User: The target is an SRPBCC family protein from Caulobacterales.

Target sequence: MITNLAPPPGYAPSDPPPLGPARGLVSRVEEAVIERPLSEVVAAVDAARLEDWIDGSGSLPGVRGTCVLRGERFDAPGSRHMVFLTDGTTVVEQVLDKHRGPDGYGFRYQVWDYSTPAAKPLRYGLGAFAYTPLDGGNTHVRWTYAFELRPDRFPGLLGPRLGGWLLKKALLDGAYAQWMRGSLARLKAIAER

Starting minibinder: GPEDLPPYAYVEYLENQYTTAKNIATLIRYMYNVIHKHFIEEGGDLELGLRLLKLLKKQLKKAEARVKIVKKELEEVRKKYGIKA

The predicted pose of the binder on its target:
Amino acid sequence: MITNLAPPPGYAPSDPPPLGPARGLVSRVEEAVIERPLSEVVAAVDAARLEDWIDGSGSLPGVRGTCVLRGERFDAPGSRHMVFLTDGTTVVEQVLDKHRGPDGYGFRYQVWDYSTPAAKPLRYGLGAFAYTPLDGGNTHVRWTYAFELRPDRFPGLLGPRLGGWLLKKALLDGAYAQWMRGSLARLKAIAER
Amino acid sequence: GPEDLPPYAYVEYLENQYTTAKNIATLIRYMYNVIHKHFIEEGGDLELGLRLLKLLKKQLKKAEARVKIVKKELEEVRKKYGIKA
Repeated sequence: MITNLAPPPGYAPSDPPPLGPARGLVSRVEEAVIERPLSEVVAAVDAARLEDWIDGSGSLPGVRGTCVLRGERFDAPGSRHMVFLTDGTTVVEQVLDKHRGPDGYGFRYQVWDYSTPAAKPLRYGLGAFAYTPLDGGNTHVRWTYAFELRPDRFPGLLGPRLGGWLLKKALLDGAYAQWMRGSLARLKAIAER
Repeated sequence: GPEDLPPYAYVEYLENQYTTAKNIATLIRYMYNVIHKHFIEEGGDLELGLRLLKLLKKQLKKAEARVKIVKKELEEVRKKYGIKA
């Protein structure tokens, strides 16, 4: 049964913040090997819902569901959805660009408009998936999450380099990496069924 | 506002606020430990390290105060509506 999720009453749409320079972002990368050909992995990813494989880790929430805000579905560049998290909070995501071909599949997306106070230090997140074929018929997946810190909130008050370093050591390399790794493990399991 | 929600929904809202407040305090505490390890224990810039630890101590006190405020409100609302933890 598909749930009928909708934006909260009084939700006011916002445009995504402008993207800053890449070297001003702090990031984490996680990777996995999916033991299926690229075409099968892409089909499984297209069929999966976020809530099927992002179910949380420790203090970081999973996805409860989504609703489309722009476009027919969250797919083409420019499409948007609201993501409902298991902690009762929401975020907005937009596809920025996408490529699909025999040598790979991937896309980038921007995340903003976090409803949780825990995300107040963040201006936005920038996610990227890259799926590439491996010799032997398997698929490599690379998931990157990058963040721009707000300069008027801690730890961004320390400047982007020191503040970014602190966020990376305190969150991204620990709890966030576990969250990403657990999510990729579940995606791998779904794709290998 | 959130206090206009049905009782169980308002309690769930406060539970989420409490969890969020605790997570923020935990993150600031971990940041304190990262700075202490890097600048004090491992021989970084001592003067900068001490300044950052002082700032983080202030941030941590604020975060811990917020945790206490949300916990008190949650407990009061649970009692008001007879909703168990």

All structures and binding effects discussed here are computed, with none measured in a laboratory.

Would the binder's Q17F mutant be a stronger or a weaker candidate?

Reply: Much weaker, the predictions suggest. Q17, on the binder's first helix, only grazes target P117, and with phenylalanine there the binder has no reliable placement. A rigid ring may not fit, though such a light contact explains little.

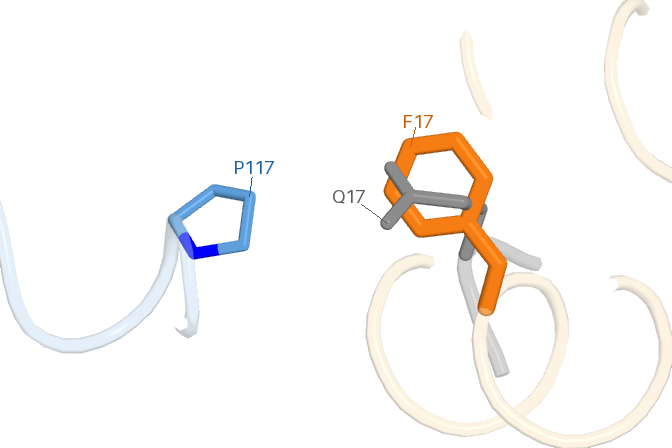
Q17F beside target P117, with the old side chain gray, the new one orange and target residues blue. These views use one predicted model apiece and draw its polar contacts as dashes; a bond that most other predictions lack is treated as absent in the text.

User: What's the binding verdict on L27G?

Reply: Unfavorable: predicted binding is far weaker. L27, on the first helix, rests against target A170 and L171, and the mutant yields no convincing complex. Glycine removes that hydrophobic contact and probably loosens the helix too.

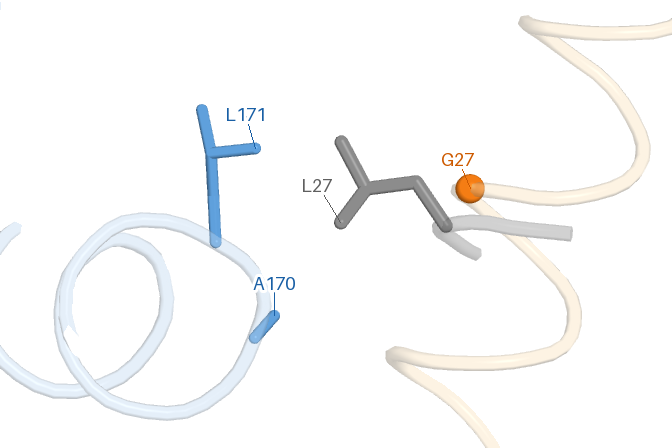
L27G with target A170 and L171.

User: Say whether Q59D raises binding.

Reply: It doesn't; it sharply lowers predicted binding. Q59, on the second helix, brushes target F154, while the mutant's binding mode is uncertain. Aspartate is shorter and charged, which may suit an aromatic neighbor poorly.

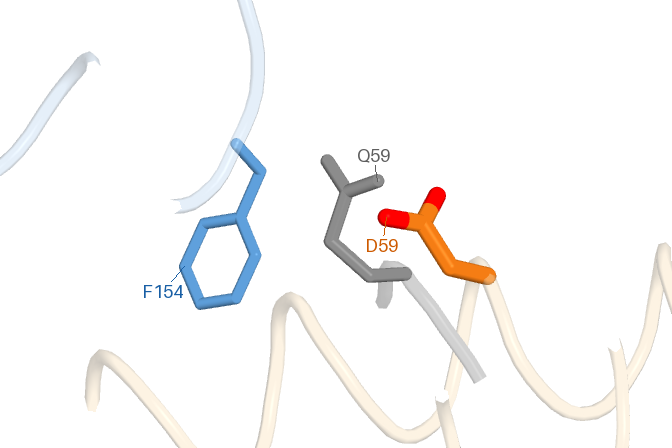
Q59D with target F154.

User: Can Q59W out-bind the baseline?

Reply: No, it is predicted to fall short. Tryptophan could in principle enlarge the faint contact with target F154, but no dependable bound arrangement emerges. Its bulk may be hard to accommodate.

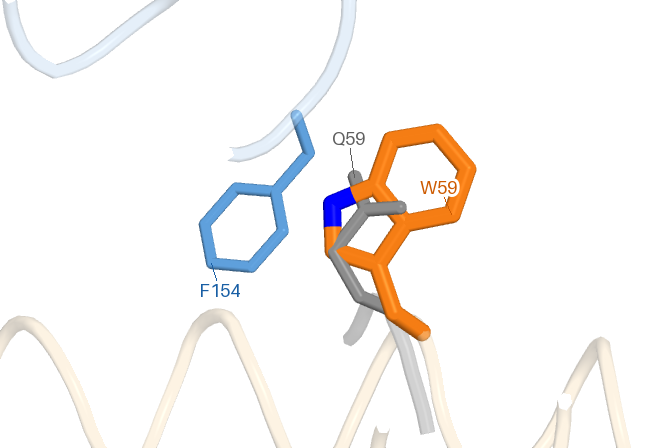
Q59W with target F154.

User: How would you characterize the impact of Y8K, I24G and H38Y together on the bound state?

Reply: The modelled bound state is destabilized. All three lie on the first helix: Y8 has no lasting target contact, I24 meets target P117 and A118, and H38 meets target W165. The mutant cannot be placed reliably. Losing the I24 side chain is a plausible cause, but the substitutions are not separated here.

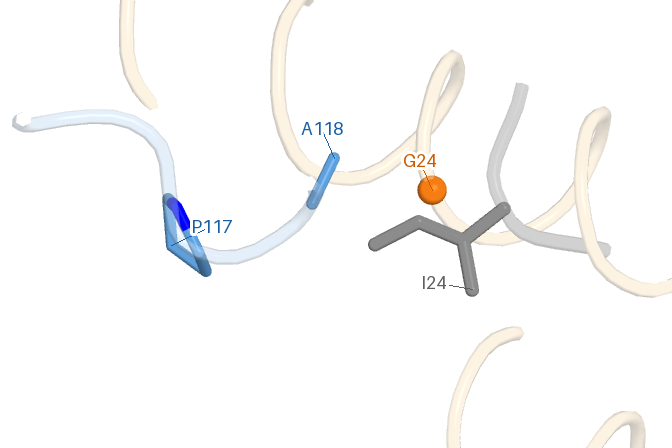
I24G with target P117 and A118.

User: Would M31W make a stronger or a weaker candidate?

Reply: A far weaker one, by prediction. M31 reaches from the first helix into a cluster of target residues: F154, P155, L166, L167 and A170. Tryptophan leaves the complex ill-defined, suggesting that flexible methionine fits where a broad ring cannot.

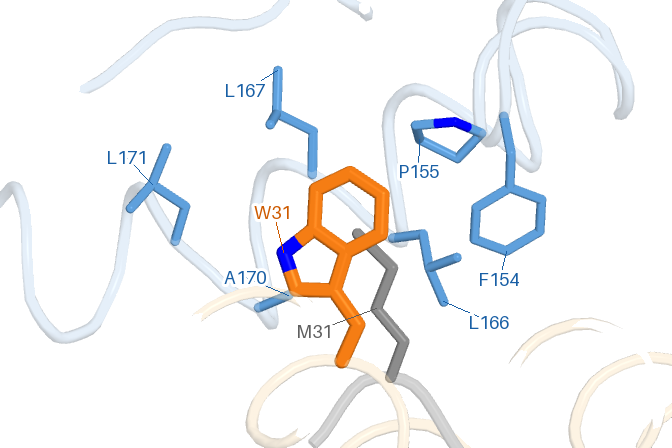
M31W with target F154, P155, L166, L167, A170 and L171.

User: What's the verdict on I35V?

Reply: Favorable: predicted binding is much stronger, and this mutant becomes the baseline. On the first helix, both isoleucine and valine sit against target L166. Being one carbon smaller, valine may let the helix settle more comfortably, although the unchanged contact doesn't explain so large a gain.

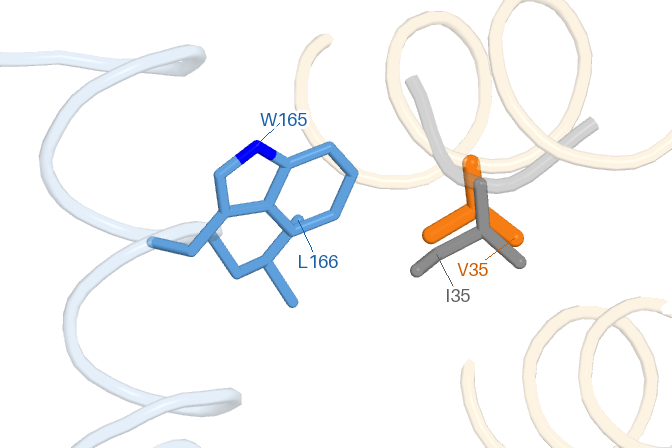
I35V with target W165 and L166.

User: Say whether combining N16E, Q17I and L56M raises binding.

Reply: It doesn't; computed binding drops steeply. In the baseline, N16 touches target D87 and hydrogen-bonds to its backbone, Q17 skims target P117, and L56 on the second helix contacts target F154. The mutant has no clear binding mode. Glutamate could repel D87, but any of the three substitutions might contribute.

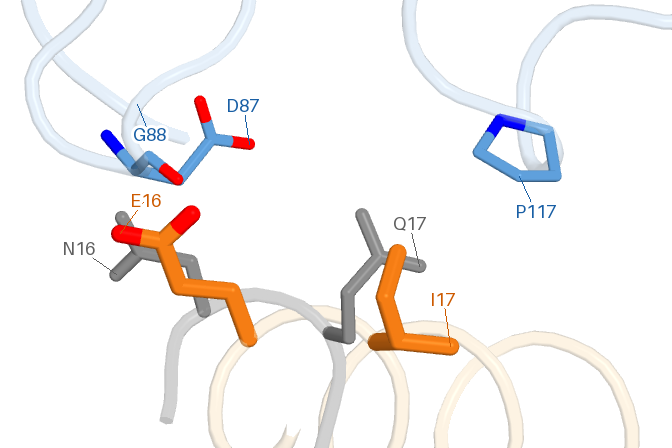
N16E and Q17I with target D87, G88 and P117.

User: Can H38Y alone out-bind the baseline?

Reply: No, it falls far short in the predictions. H38 lies against target W165, and with tyrosine the binder's position becomes uncertain. An aromatic ring alone seems insufficient; histidine's smaller size or particular polarity may matter.

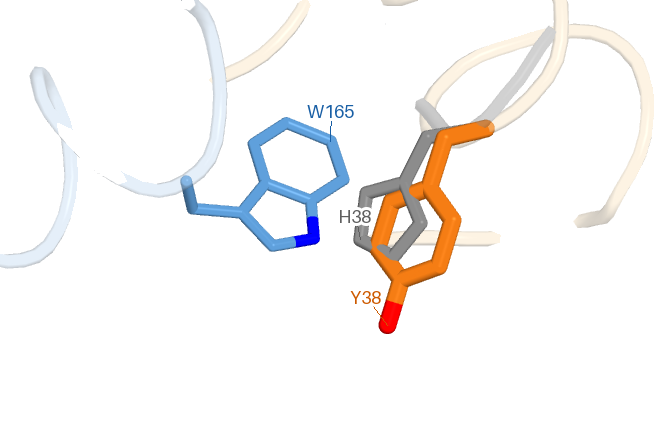
H38Y with target W165.

User: How does F39M affect the bound state?

Reply: It is predicted to be strongly destabilized. F39, on the first helix, also leans on target W165, and methionine gives no trustworthy complex. A flexible chain probably replaces the contact between two rings poorly.

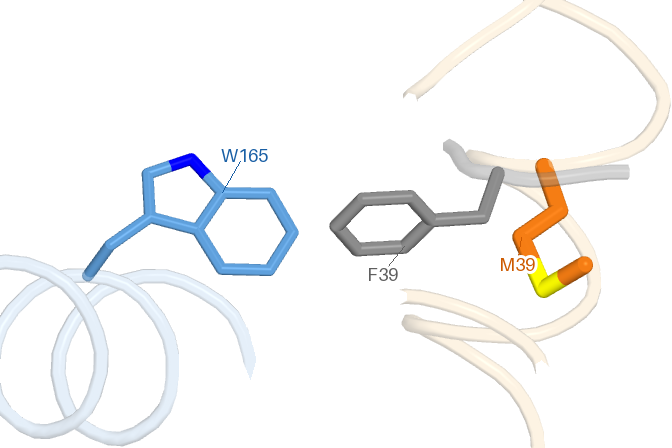
F39M with target W165.

User: Would I24L be a stronger or a weaker candidate?

Reply: Much stronger, as modelled, so it joins I35V in the baseline. Leucine keeps isoleucine's contacts with target P117 and A118. Elsewhere, binder N16 gains contact with target G88, and binder T20 with target D87. Meanwhile, N16 loses its hydrogen bond to the D87 backbone, binder L27 loses target A170, and binder L52 loses target L162. Leucine branches farther from the backbone and favors helices, so it may seat the binder better overall.

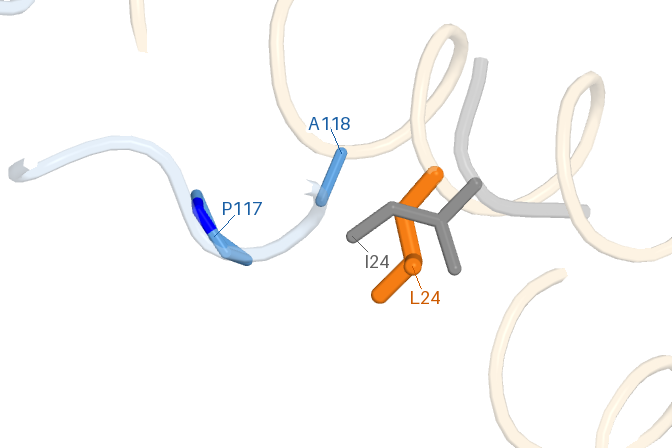
I24L with target P117 and A118.

User: What's the verdict on T20Y, L55D and Q59L together?

Reply: Unfavorable: much weaker binding is expected. T20, on the first helix, touches target D87, while L55 and Q59 on the second both now rest on target F154. No credible placement emerges for the mutant. Aspartate beside a hydrophobic ring could be costly, and tyrosine could crowd the target's D87 loop, but neither effect is isolated.

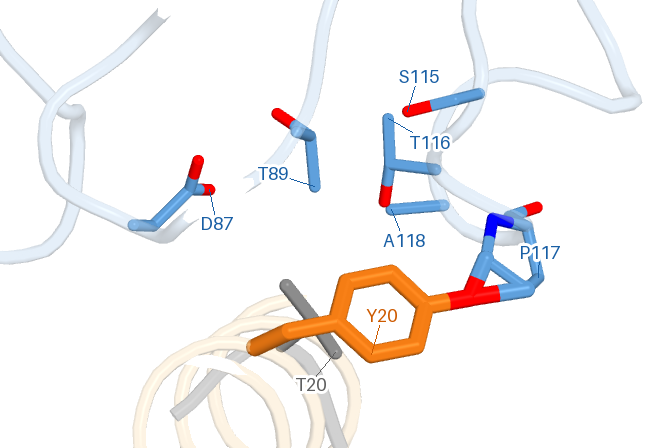
T20Y with target D87, T89, S115, T116, P117 and A118.

User: Say whether Q59K raises binding.

Reply: It doesn't; predicted binding is about flat, and the baseline stays. Lysine lies against target F154 as glutamine does. Both have a slender, flexible stem and a polar tip, which may explain why lysine is tolerated where short aspartate and bulky tryptophan are not.

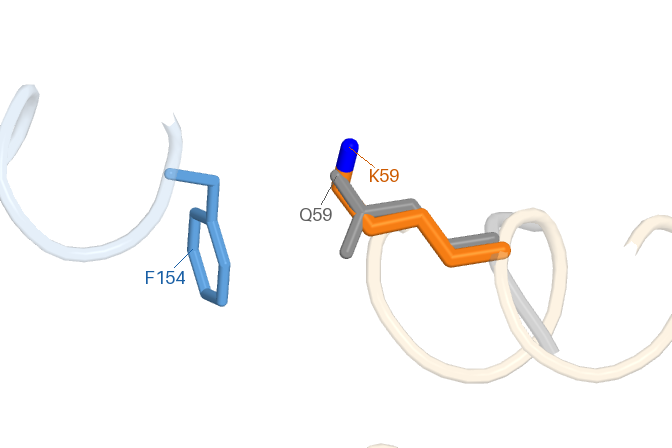
Q59K with target F154.

User: Can a mutant with Y30N, L52I and Q59K out-bind the baseline?

Reply: Yes, it is predicted to, and all three substitutions carry forward. On the first helix, N30 keeps tyrosine's contact with target A170 and adds a hydrogen bond to its backbone. On the second, I52 retains target L158 and also reaches target F154, which K59 still touches. Binder L27 regains A170. Since Q59K alone is neutral, the gain likely involves the new hydrogen bond, the wider hydrophobic contact, or both.

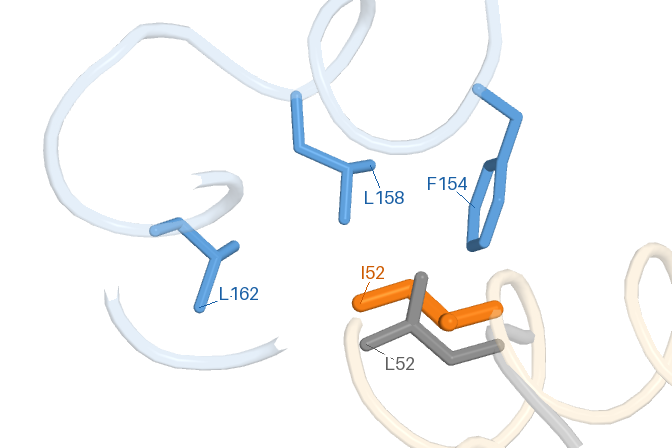
L52I with target F154, L158 and L162.

User: What do N16K, V35Y and L48Y together do to the bound state?

Reply: They destabilize it in the predictions, so the baseline stands. K16 keeps asparagine's contacts with target D87 and G88. Y35 trades valine's packing against target L166 for glancing contact with W165 and L166. On the second helix, L48 only grazes target L162, and Y48 merely skims L158 and L162. The tyrosines seem to add bulk without a snug fit, though no single substitution can be blamed.

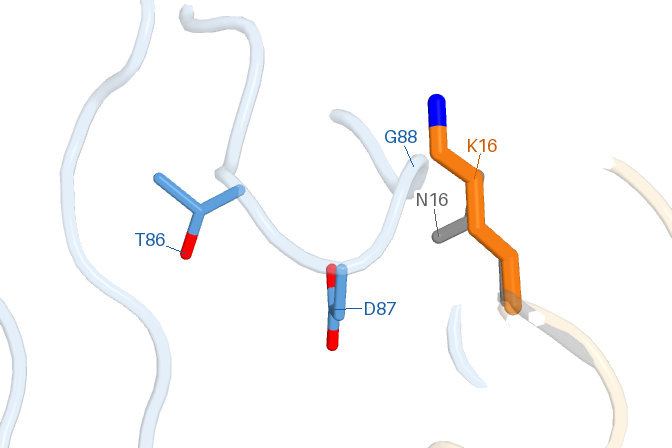
N16K with target T86, D87 and G88.

User: Which design ranks best overall?

Reply: The one carrying I24L, Y30N, I35V, L52I and Q59K. It is predicted to bind far better than the start, and its interface is modelled with confidence.

Its sequence: GPEDLPPYAYVEYLENQYTTAKNLATLIRNMYNVVHKHFIEEGGDLELGLRILKLLKKKLKKAEARVKIVKKELEEVRKKYGIKA

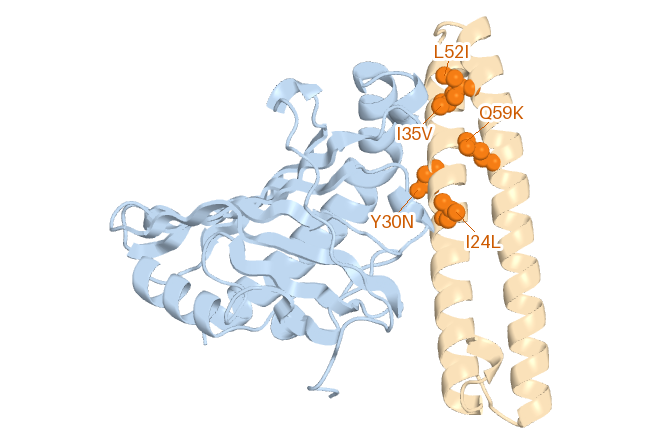
The whole final complex, with the target pale blue, the binder pale orange and side chains that differ from the start as orange spheres.

User: What does this target want from a binder?

Reply: The predictions favor a largely hydrophobic face across two helices, with closely matched side-chain sizes. On the first helix, they favor leucine at 24 against target P117 and A118, leucine at 27 against A170 and L171, flexible methionine at 31 among F154, P155, L166 and A170, and compact valine at 35 against L166. Binder V34, H38 and F39 gather around target W165. On the second helix, I52, L55 and L56 cover target F154, joined by glutamine or lysine at 59.

Small polar residues complete the modelled interface. Binder N23 and N30 hydrogen-bond to the backbones of target S59 and A170, respectively, while binder N16 and T20 meet the target's D87 loop.

The predictions argue against phenylalanine at 17, glycine at 27, tryptophan at 31 or 59, aspartate at 59, tyrosine at 38 and methionine at 39. Acidic residues at 16 or 55, glycine at 24 and tyrosine at 20 or 35 also look unfavorable, though that evidence comes only from combined substitutions.